# Tuning a nanobody against a Carboxydocella methyltransferase domain protein

The starting design is a nanobody modelled against a methyltransferase domain-containing protein from Carboxydocella. It sits with its CDR2 loop spanning a helical patch and a neighbouring strand.

Target sequence: MAAVKSLLLLEPLFQREKVRRVLDYGAGTLRNTRYLLNRGYTVYITDLPAQLEKVAGQARTSGVKGILAVDELEDTSLCLDLVTCNFVFNIIEDEREKQRLLSNVWRNLRPGGLFLLDVAYRRPGSGRNTLTEEEIEARVIPAGFSRVAVICRGQTLTVLFRRVPLVATKMVS

Starting nanobody: QVQLQESGGGLVQPGGSLRLSCAASGTIFKFSPMGWYRQAPGKERELVASITFYDIIMYAESVEGRFTISRDNVKNTLYLQMNSLKPEDTAMYYCRDFDRDSWGQGTQVTVSS

Backbone model:
């Protein structure tokens, strides 16, 4: 089964960054999870509870290191090297849930860890559940990330981010 | 198009305090993610504090516990309260509206030894 092209394209960078431990955020049918496992990565997955129920047996058989619900991610700090989020961020309509995803990603990456984001790119007004590069960056950068690369390929926009040395603190005034 | 105007910079002794303001004009900036960057001579511009869409606040480790970001959506103003200032905090400070990708012109903060 073929992985999304962003993983293939960016794997040389992952090797240079010594990426080993990965979260597949929105693992779906495990297409990207299986690719990463076959390449020797340690892979965790998360998705909606209903989707996790469908794939849990297959995930364990494939050697997935951990299956975590979103609520469990809120309570973890896995010190991951990479989080991949392929065609998930653009379909979350609720901005609070987008922020929840970004907080989960940030908290579970090591400092300097990578966040790879694929979205469906479409002309304004031609498709729902699409985002521009500017809309992605406006949400991701203030959540503790810096942009590393942007790749446009056909109708896919890929943005690679890095967790910057920021801390998530609410200051009591 | 939004216009951003920083103010409140100046010269201060180590250990002192300053409060930076960033007034937004034009369209209402309600809920827009905002941040403060700084750039010291010869260095890259760095994010030092930010507020996300849902008021999650991030700080650079170098300023955590000393700086406080806040905003007043009625006045369309972003603030940076800077306490316990160090010479290393000397920089030009910029306000950014992430949603509109707009920057202010900057305000200088100088912490003399």
């Amino acid at each position: 089964m073929a992985a999304v092209k962003s993983l293939l394209l960016l794997e040389p960078l992952f090797q240079r960054e010594k990426v080993r431990r990965v979260l597949d955020y929105g693992a779906g049918t495990l297409r990207n999870t299986r690719y990463l496992l076959n390449r020797g990565y340690t892979v965790y997955i998360t998705d909606l509870p209903a989707q996790l129920e469908k794939v849990a047996g297959q995930a364990r058989t494939s050697g997935v290191k951990g299956i975590l619900a979103v609520d469990e991610l809120e309570d973890t700090s896995l010190c991951l090297d990479l989080v991949t989020c392929n065609f998930v961020f653009n379909i979350i309509e609720d901005e609070r849930e987008k922020q929840r995803l970004l907080s989960n990603v940030w908290r579970n990456l090591r400092p300097g860890g990578l966040f790879l984001l694929d979205v469906a790119y479409r002309r304004p007004g031609s498709g729902r559940n699409t985002l521009t590069e500017e809309e992605i960056e406006a949400r991701v950068i203030p959540a503790g990330f810096s942009r590393v690369a942007v790749i446009c390929r056909g109708q896919t926009l890929t943005v690679l981010f890095r967790r910057v040395p920021l801390v998530a603190t609410k200051m009591v005034s | 198009q939004v216009q951003l105007q920083e103010s409140g910079g100046g010269l201060v002794q180590p250990g002192g305090s300053l409060r930076l303001s960033c007034a937004a004009s034009g369209t209402i900036f309600k809920f827009s993610p905002m941040g403060w960057y700084r750039q010291a001579p010869g260095k890259e511009r760095e994010l030092v504090a930010s507020i996300t869409f849902y008021d999650i606040i991030m700080y650079a480790e170098s300023v955590e516990g000393r700086f406080t970001i806040s905003r007043d959506n009625v006045k369309n103003t972003l603030y940076l309260q800077m306490n316990s200032l160090k010479p290393e905090d000397t920089a030009m400070y910029y306000c950014r509206d992430f949603d509109r990708d707009s920057w202010g012109q900057g305000t200088q903060v100088t912490v003399s030894s």

Residues are numbered sequentially along each chain, without an antibody numbering scheme. The binder's Pro33, Ser50, Thr52 and Phe98 gather around the target's Pro142, while binder residues 57, 59 and 61 form backbone hydrogen bonds with the target's Thr169, Val167 and Pro165. All structures and binding effects here are computed, not measured.

## Candidate 1: S50I/Y54F

S50I/Y54F likely disfavors complex formation, and heavily. The binder's Ser50 hydrogen-bonds to the backbone of target Pro142, and its Tyr54 rests against target Glu95 and Arg96. Both mutations remove a hydroxyl, and no reliable pose emerges. Losing the serine's bond may matter, but either change could be responsible.

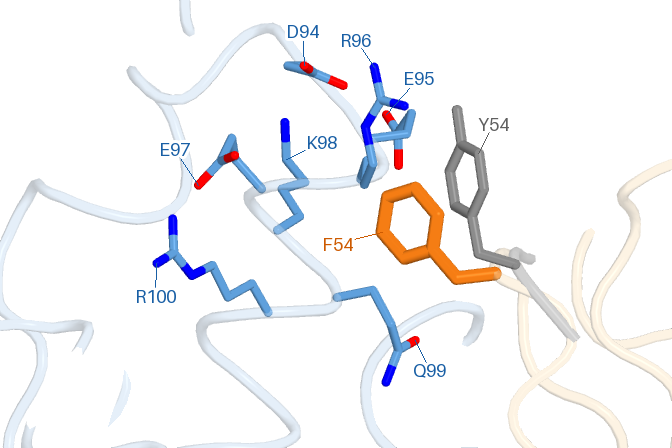
Y54F overlaid on the earlier pose near target Glu95 and Arg96, with the old side chain gray, the new one orange and target residues blue. Each close-up shows one of several predicted models, with close polar atoms joined by dashes; the text counts only contacts that most of the models share.

## Candidate 2: F98H

For F98H, we'd expect binding to be much weaker than that of the best design so far. Phe98, in CDR3, lies against the target's Ala138, Ile141 and Pro142. The variant cannot be placed confidently, perhaps because histidine's smaller, polar ring suits this nonpolar patch poorly.

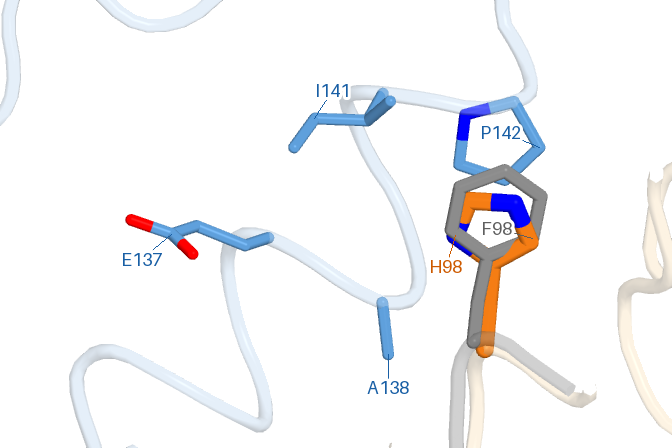
F98H beside target Ala138, Ile141 and Pro142.

## Candidate 3: I56D/I57N

Carrying I56D/I57N, the nanobody is probably a weaker binder than the best design so far. Its Ile56 touches target Gln99, and its Ile57 pairs backbone to backbone with target Thr169. The new pose is uncertain. Aspartate and asparagine favor extended strands less than isoleucine does, which might unsettle that pairing.

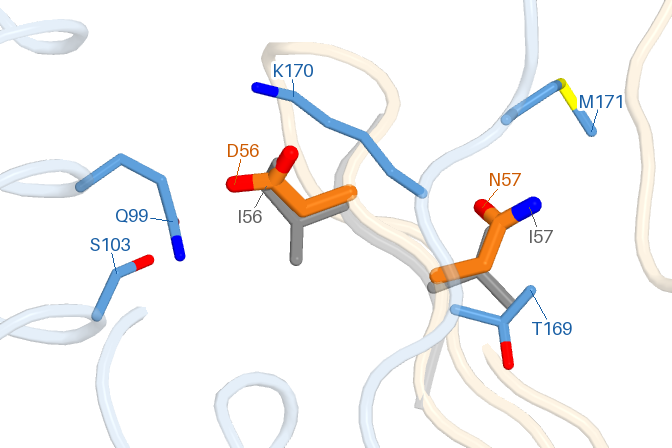
I56D/I57N near target Gln99 and Thr169.

## Candidate 4: P33T/Y54V

P33T/Y54V likely works strongly against complex formation. It replaces the CDR1 proline that meets target Pro142 and shortens the side chain lying along target Glu95 and Arg96. With two changes and no dependable pose, the cause stays open.

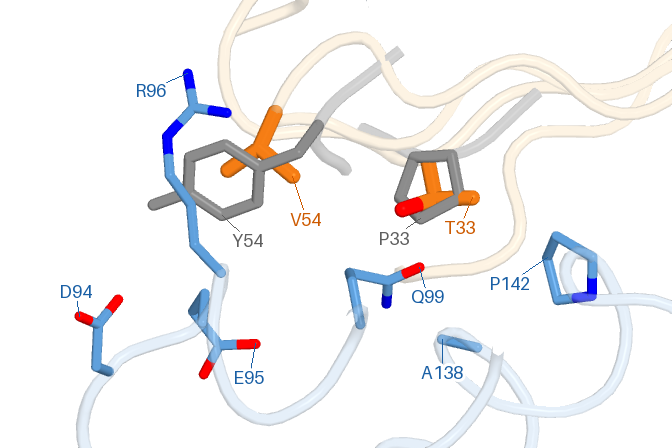
P33T/Y54V with target Glu95, Arg96 and Pro142.

## Candidate 5: T52I

With T52I, we'd expect stronger binding than for the best design so far. Isoleucine gives up threonine's hydrogen bond to target Gln99 but still packs against Gln99, Pro142 and Ala143. It keeps the branch at the beta carbon and adds nonpolar surface, which plausibly suits the proline and alanine.

Its neighbours rearrange too. The binder's Phe53 leaves target Arg139 for Glu95, Arg96 and Gln99, while its Tyr54 loses contact with Glu95 and Arg96. T52I is carried forward.

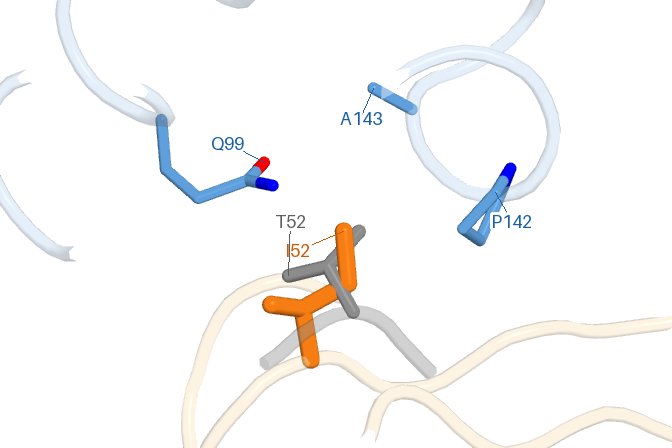
T52I among target Gln99, Pro142 and Ala143.

## Candidate 6: D55S

D55S probably makes a far weaker binder than the best design so far, which now carries Ile52. In that design, Asp55 forms a salt bridge with the target's Arg96. Neutral serine cannot replace the charge pairing, which may be why no convincing pose appears.

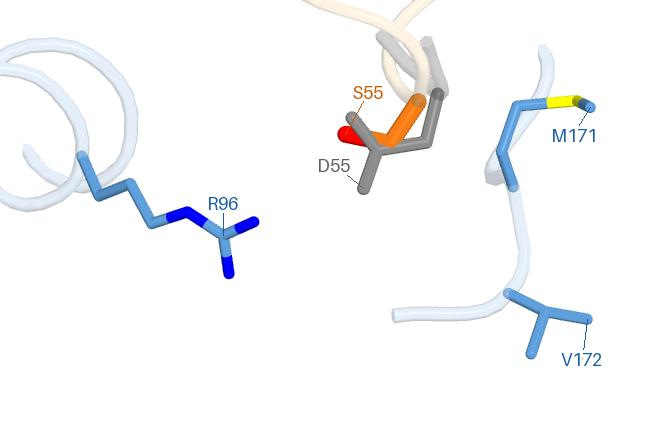
D55S near target Arg96.

## Candidate 7: I57R/Y59N

I57R/Y59N likely disfavors complex formation. Both positions keep their backbone bonds, to target Thr169 and Val167, although Arg57 lacks isoleucine's packing against Thr169. The binder's Leu47 gains contact with target Leu166.

Elsewhere, the salt bridge to target Arg96 disappears, as do the contacts of binder Ile56 with target Gln99 and binder Met58 with target Trp106. These losses may outweigh the gain.

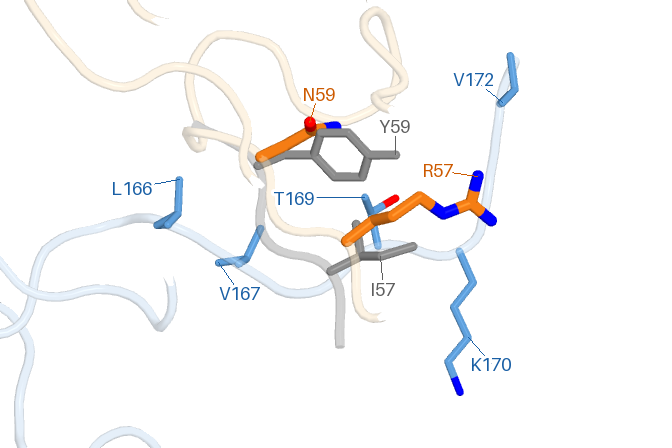
I57R/Y59N along target Leu166, Val167 and Thr169.

## Candidate 8: I52L

For I52L, we'd expect binding to fall far below that of the best design so far. Leucine matches isoleucine in size and greasiness but branches one carbon farther out, and the variant has no trustworthy pose. The space between target Gln99, Pro142 and Ala143 seems sensitive to shape.

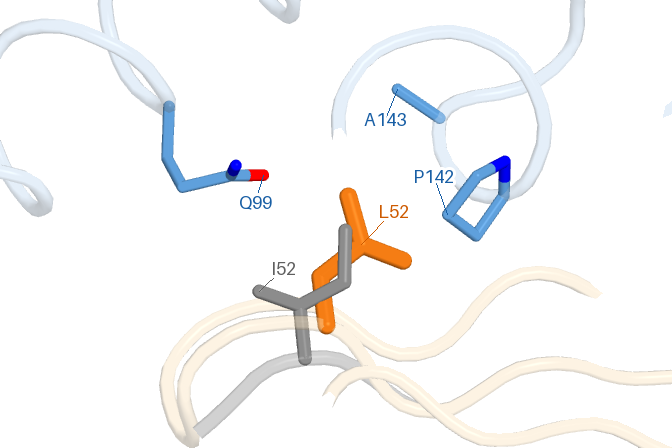
I52L beside target Gln99, Pro142 and Ala143.

## Candidate 9: M58T

Carrying M58T, the nanobody probably binds much more weakly than the best design so far. Met58 reaches the target's Trp106, Ala143, Leu166, Val167 and Ala168. Short, polar threonine presumably cannot fill this hydrophobic pocket, and the placement becomes unreliable.

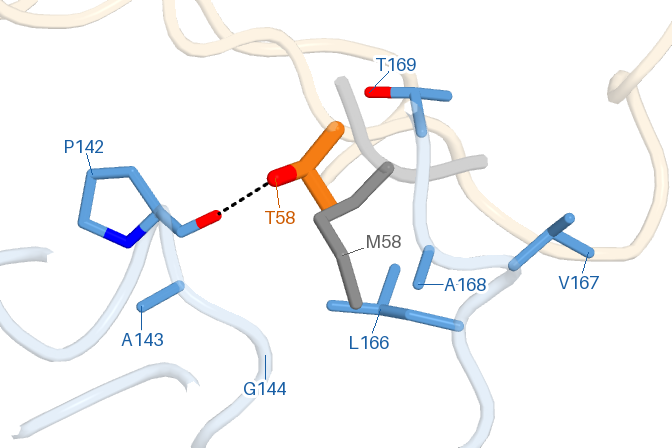
M58T near target Ala143, Leu166, Val167 and Ala168.

## Candidate 10: I52Q/M58I

I52Q/M58I likely hinders complex formation severely. Glutamine brings a polar amide to the site by target Pro142, while isoleucine puts a shorter, branched chain where methionine reached target Trp106. No clear pose results, and either mutation could be the reason.

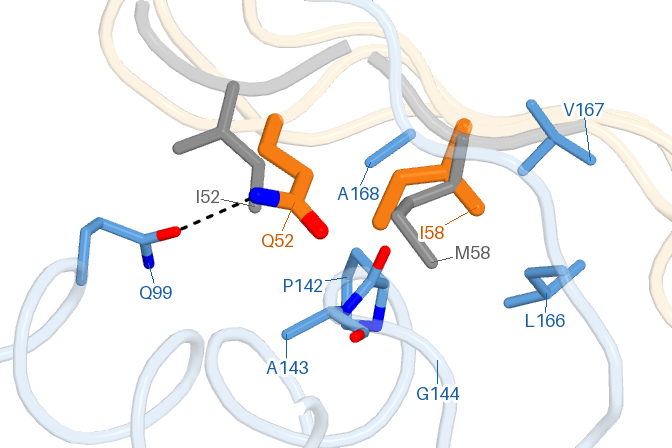
I52Q/M58I with target Gln99, Pro142, Ala143 and Leu166.

## Candidate 11: Y54D/I57M

For Y54D/I57M, we'd expect stronger binding than for the best design so far. By now Tyr54 only grazes target Met171, and Asp54 makes no lasting contact. Met57 keeps the backbone bond to target Thr169 but loses isoleucine's packing there.

The binder's Leu47 picks up target Leu166, as in candidate 7, this time with the salt bridge intact. The contacts don't fully explain the gain, and neither mutation can be credited alone. Both are carried forward.

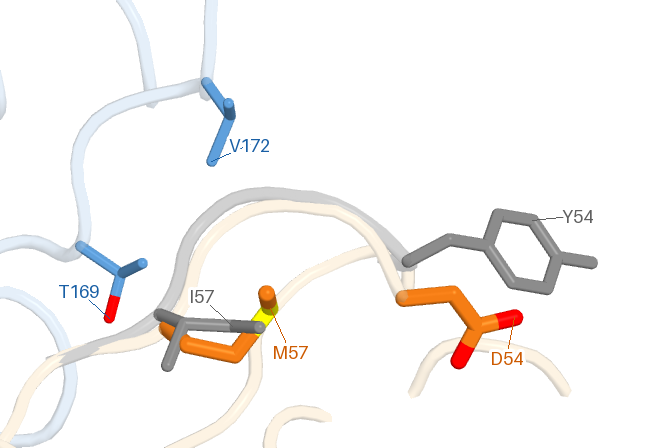
Y54D/I57M with target Thr169 and Val172.

## Candidate 12: I52G

With I52G, the nanobody is probably a far weaker binder than the best design so far, now T52I/Y54D/I57M. Glycine removes the side chain that meets target Gln99, Pro142 and Ala143, and the pose is left in doubt. Like leucine, it lacks the beta branch shared by threonine and isoleucine.

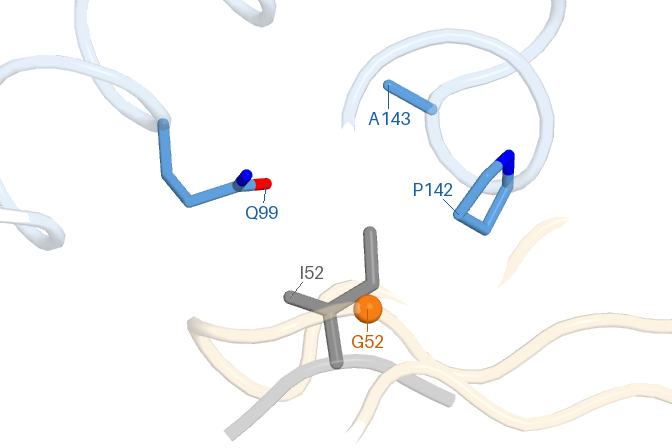
I52G next to target Gln99, Pro142 and Ala143.

## Candidate 13: F53D

F53D likely disfavors complex formation by a wide margin. Phe53 lies across target Glu95, Arg96 and Gln99, whose side chains offer carbon stems for a ring to rest on. The variant has no settled pose. Aspartate covers much less surface and may also be repelled by Glu95.

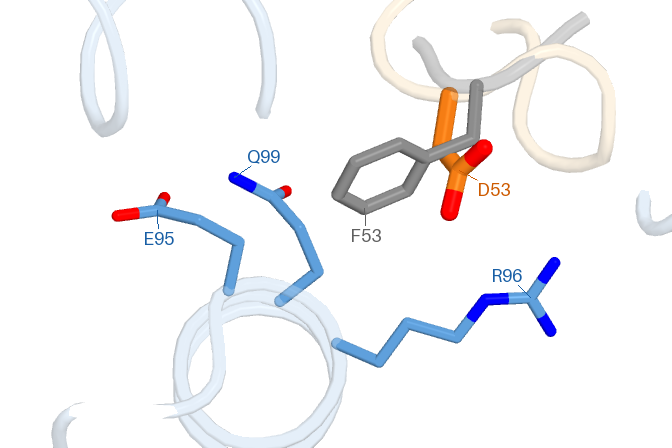
F53D facing target Glu95, Arg96 and Gln99.

## Candidate 14: F53G/F98Y

For F53G/F98Y, we'd expect much weaker binding than for the best design so far. Glycine strips away the ring covering target Glu95, Arg96 and Gln99, while tyrosine adds a hydroxyl by target Ala138, Ile141 and Pro142. The placement is uncertain, and tyrosine's own effect cannot be separated out.

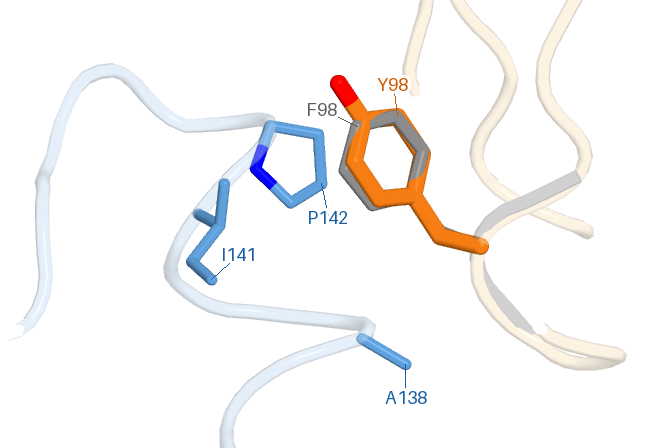
F98Y beside target Ala138, Ile141 and Pro142.

## Candidate 15: F53H/D55V

F53H/D55V probably yields a much poorer binder than the best design so far. His53 keeps only target Gln99 among phenylalanine's partners. Val55 loses the salt bridge to target Arg96 and merely brushes Met171, and binder Leu47 parts from target Leu166. Releasing Arg96 at both positions plausibly contributes.

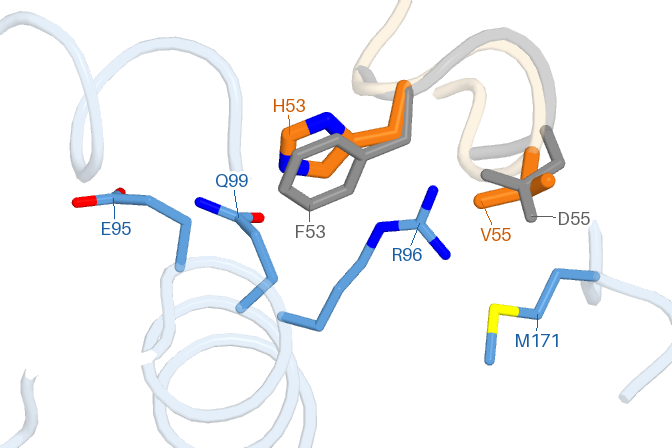
F53H/D55V with target Glu95, Arg96, Gln99 and Met171.

## Candidate 16: F98L

F98L likely sets complex formation back sharply. Leucine is hydrophobic, yet the variant finds no credible pose. Together with F98H, this suggests that target Ala138, Ile141 and Pro142 prefer a side chain that is both broad and nonpolar.

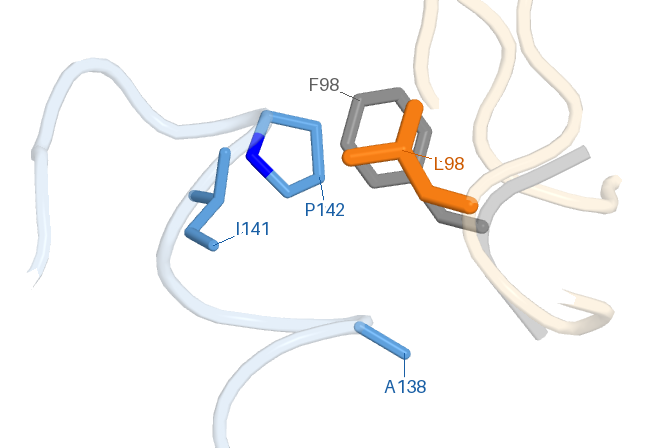
F98L near target Ala138, Ile141 and Pro142.

## What this target wants from a binder

The best design overall is candidate 11, carrying T52I/Y54D/I57M. It is predicted to bind far better than the starting nanobody, with moderate confidence in the modelled interface.

Final nanobody: QVQLQESGGGLVQPGGSLRLSCAASGTIFKFSPMGWYRQAPGKERELVASIIFDDIMMYAESVEGRFTISRDNVKNTLYLQMNSLKPEDTAMYYCRDFDRDSWGQGTQVTVSS

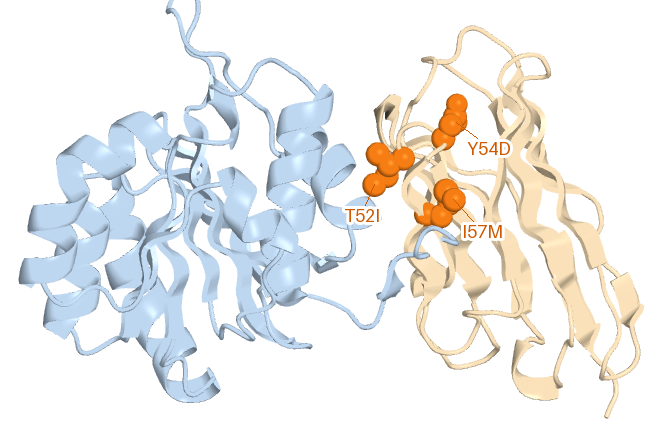
The final complex, with the target pale blue, the binder pale orange and side chains that differ from the start as orange spheres.

The predictions favor close nonpolar packing around the target's Pro142 and Ala143: beta-branched isoleucine at binder position 52, phenylalanine at 98, and a long methionine at 58 reaching toward target Trp106 and Leu166. Binder Pro33 and Ser50 also meet Pro142, though neither was changed alone. Around target Arg96, the predictions favor phenylalanine at binder position 53 and a salt-bridging aspartate at 55.

Binder positions 57, 59 and 61 hold the target's 165–169 stretch through backbone bonds, although keeping the bonds at 57 and 59 did not rescue candidate 7. Positions 54 and 57 appear to have some freedom, accepting aspartate and methionine together. The changes to avoid, on these predictions, are shrinking or adding polarity to the side chains at 53, 58 and 98, neutralizing Asp55, and giving up the beta branch at 52, even for leucine.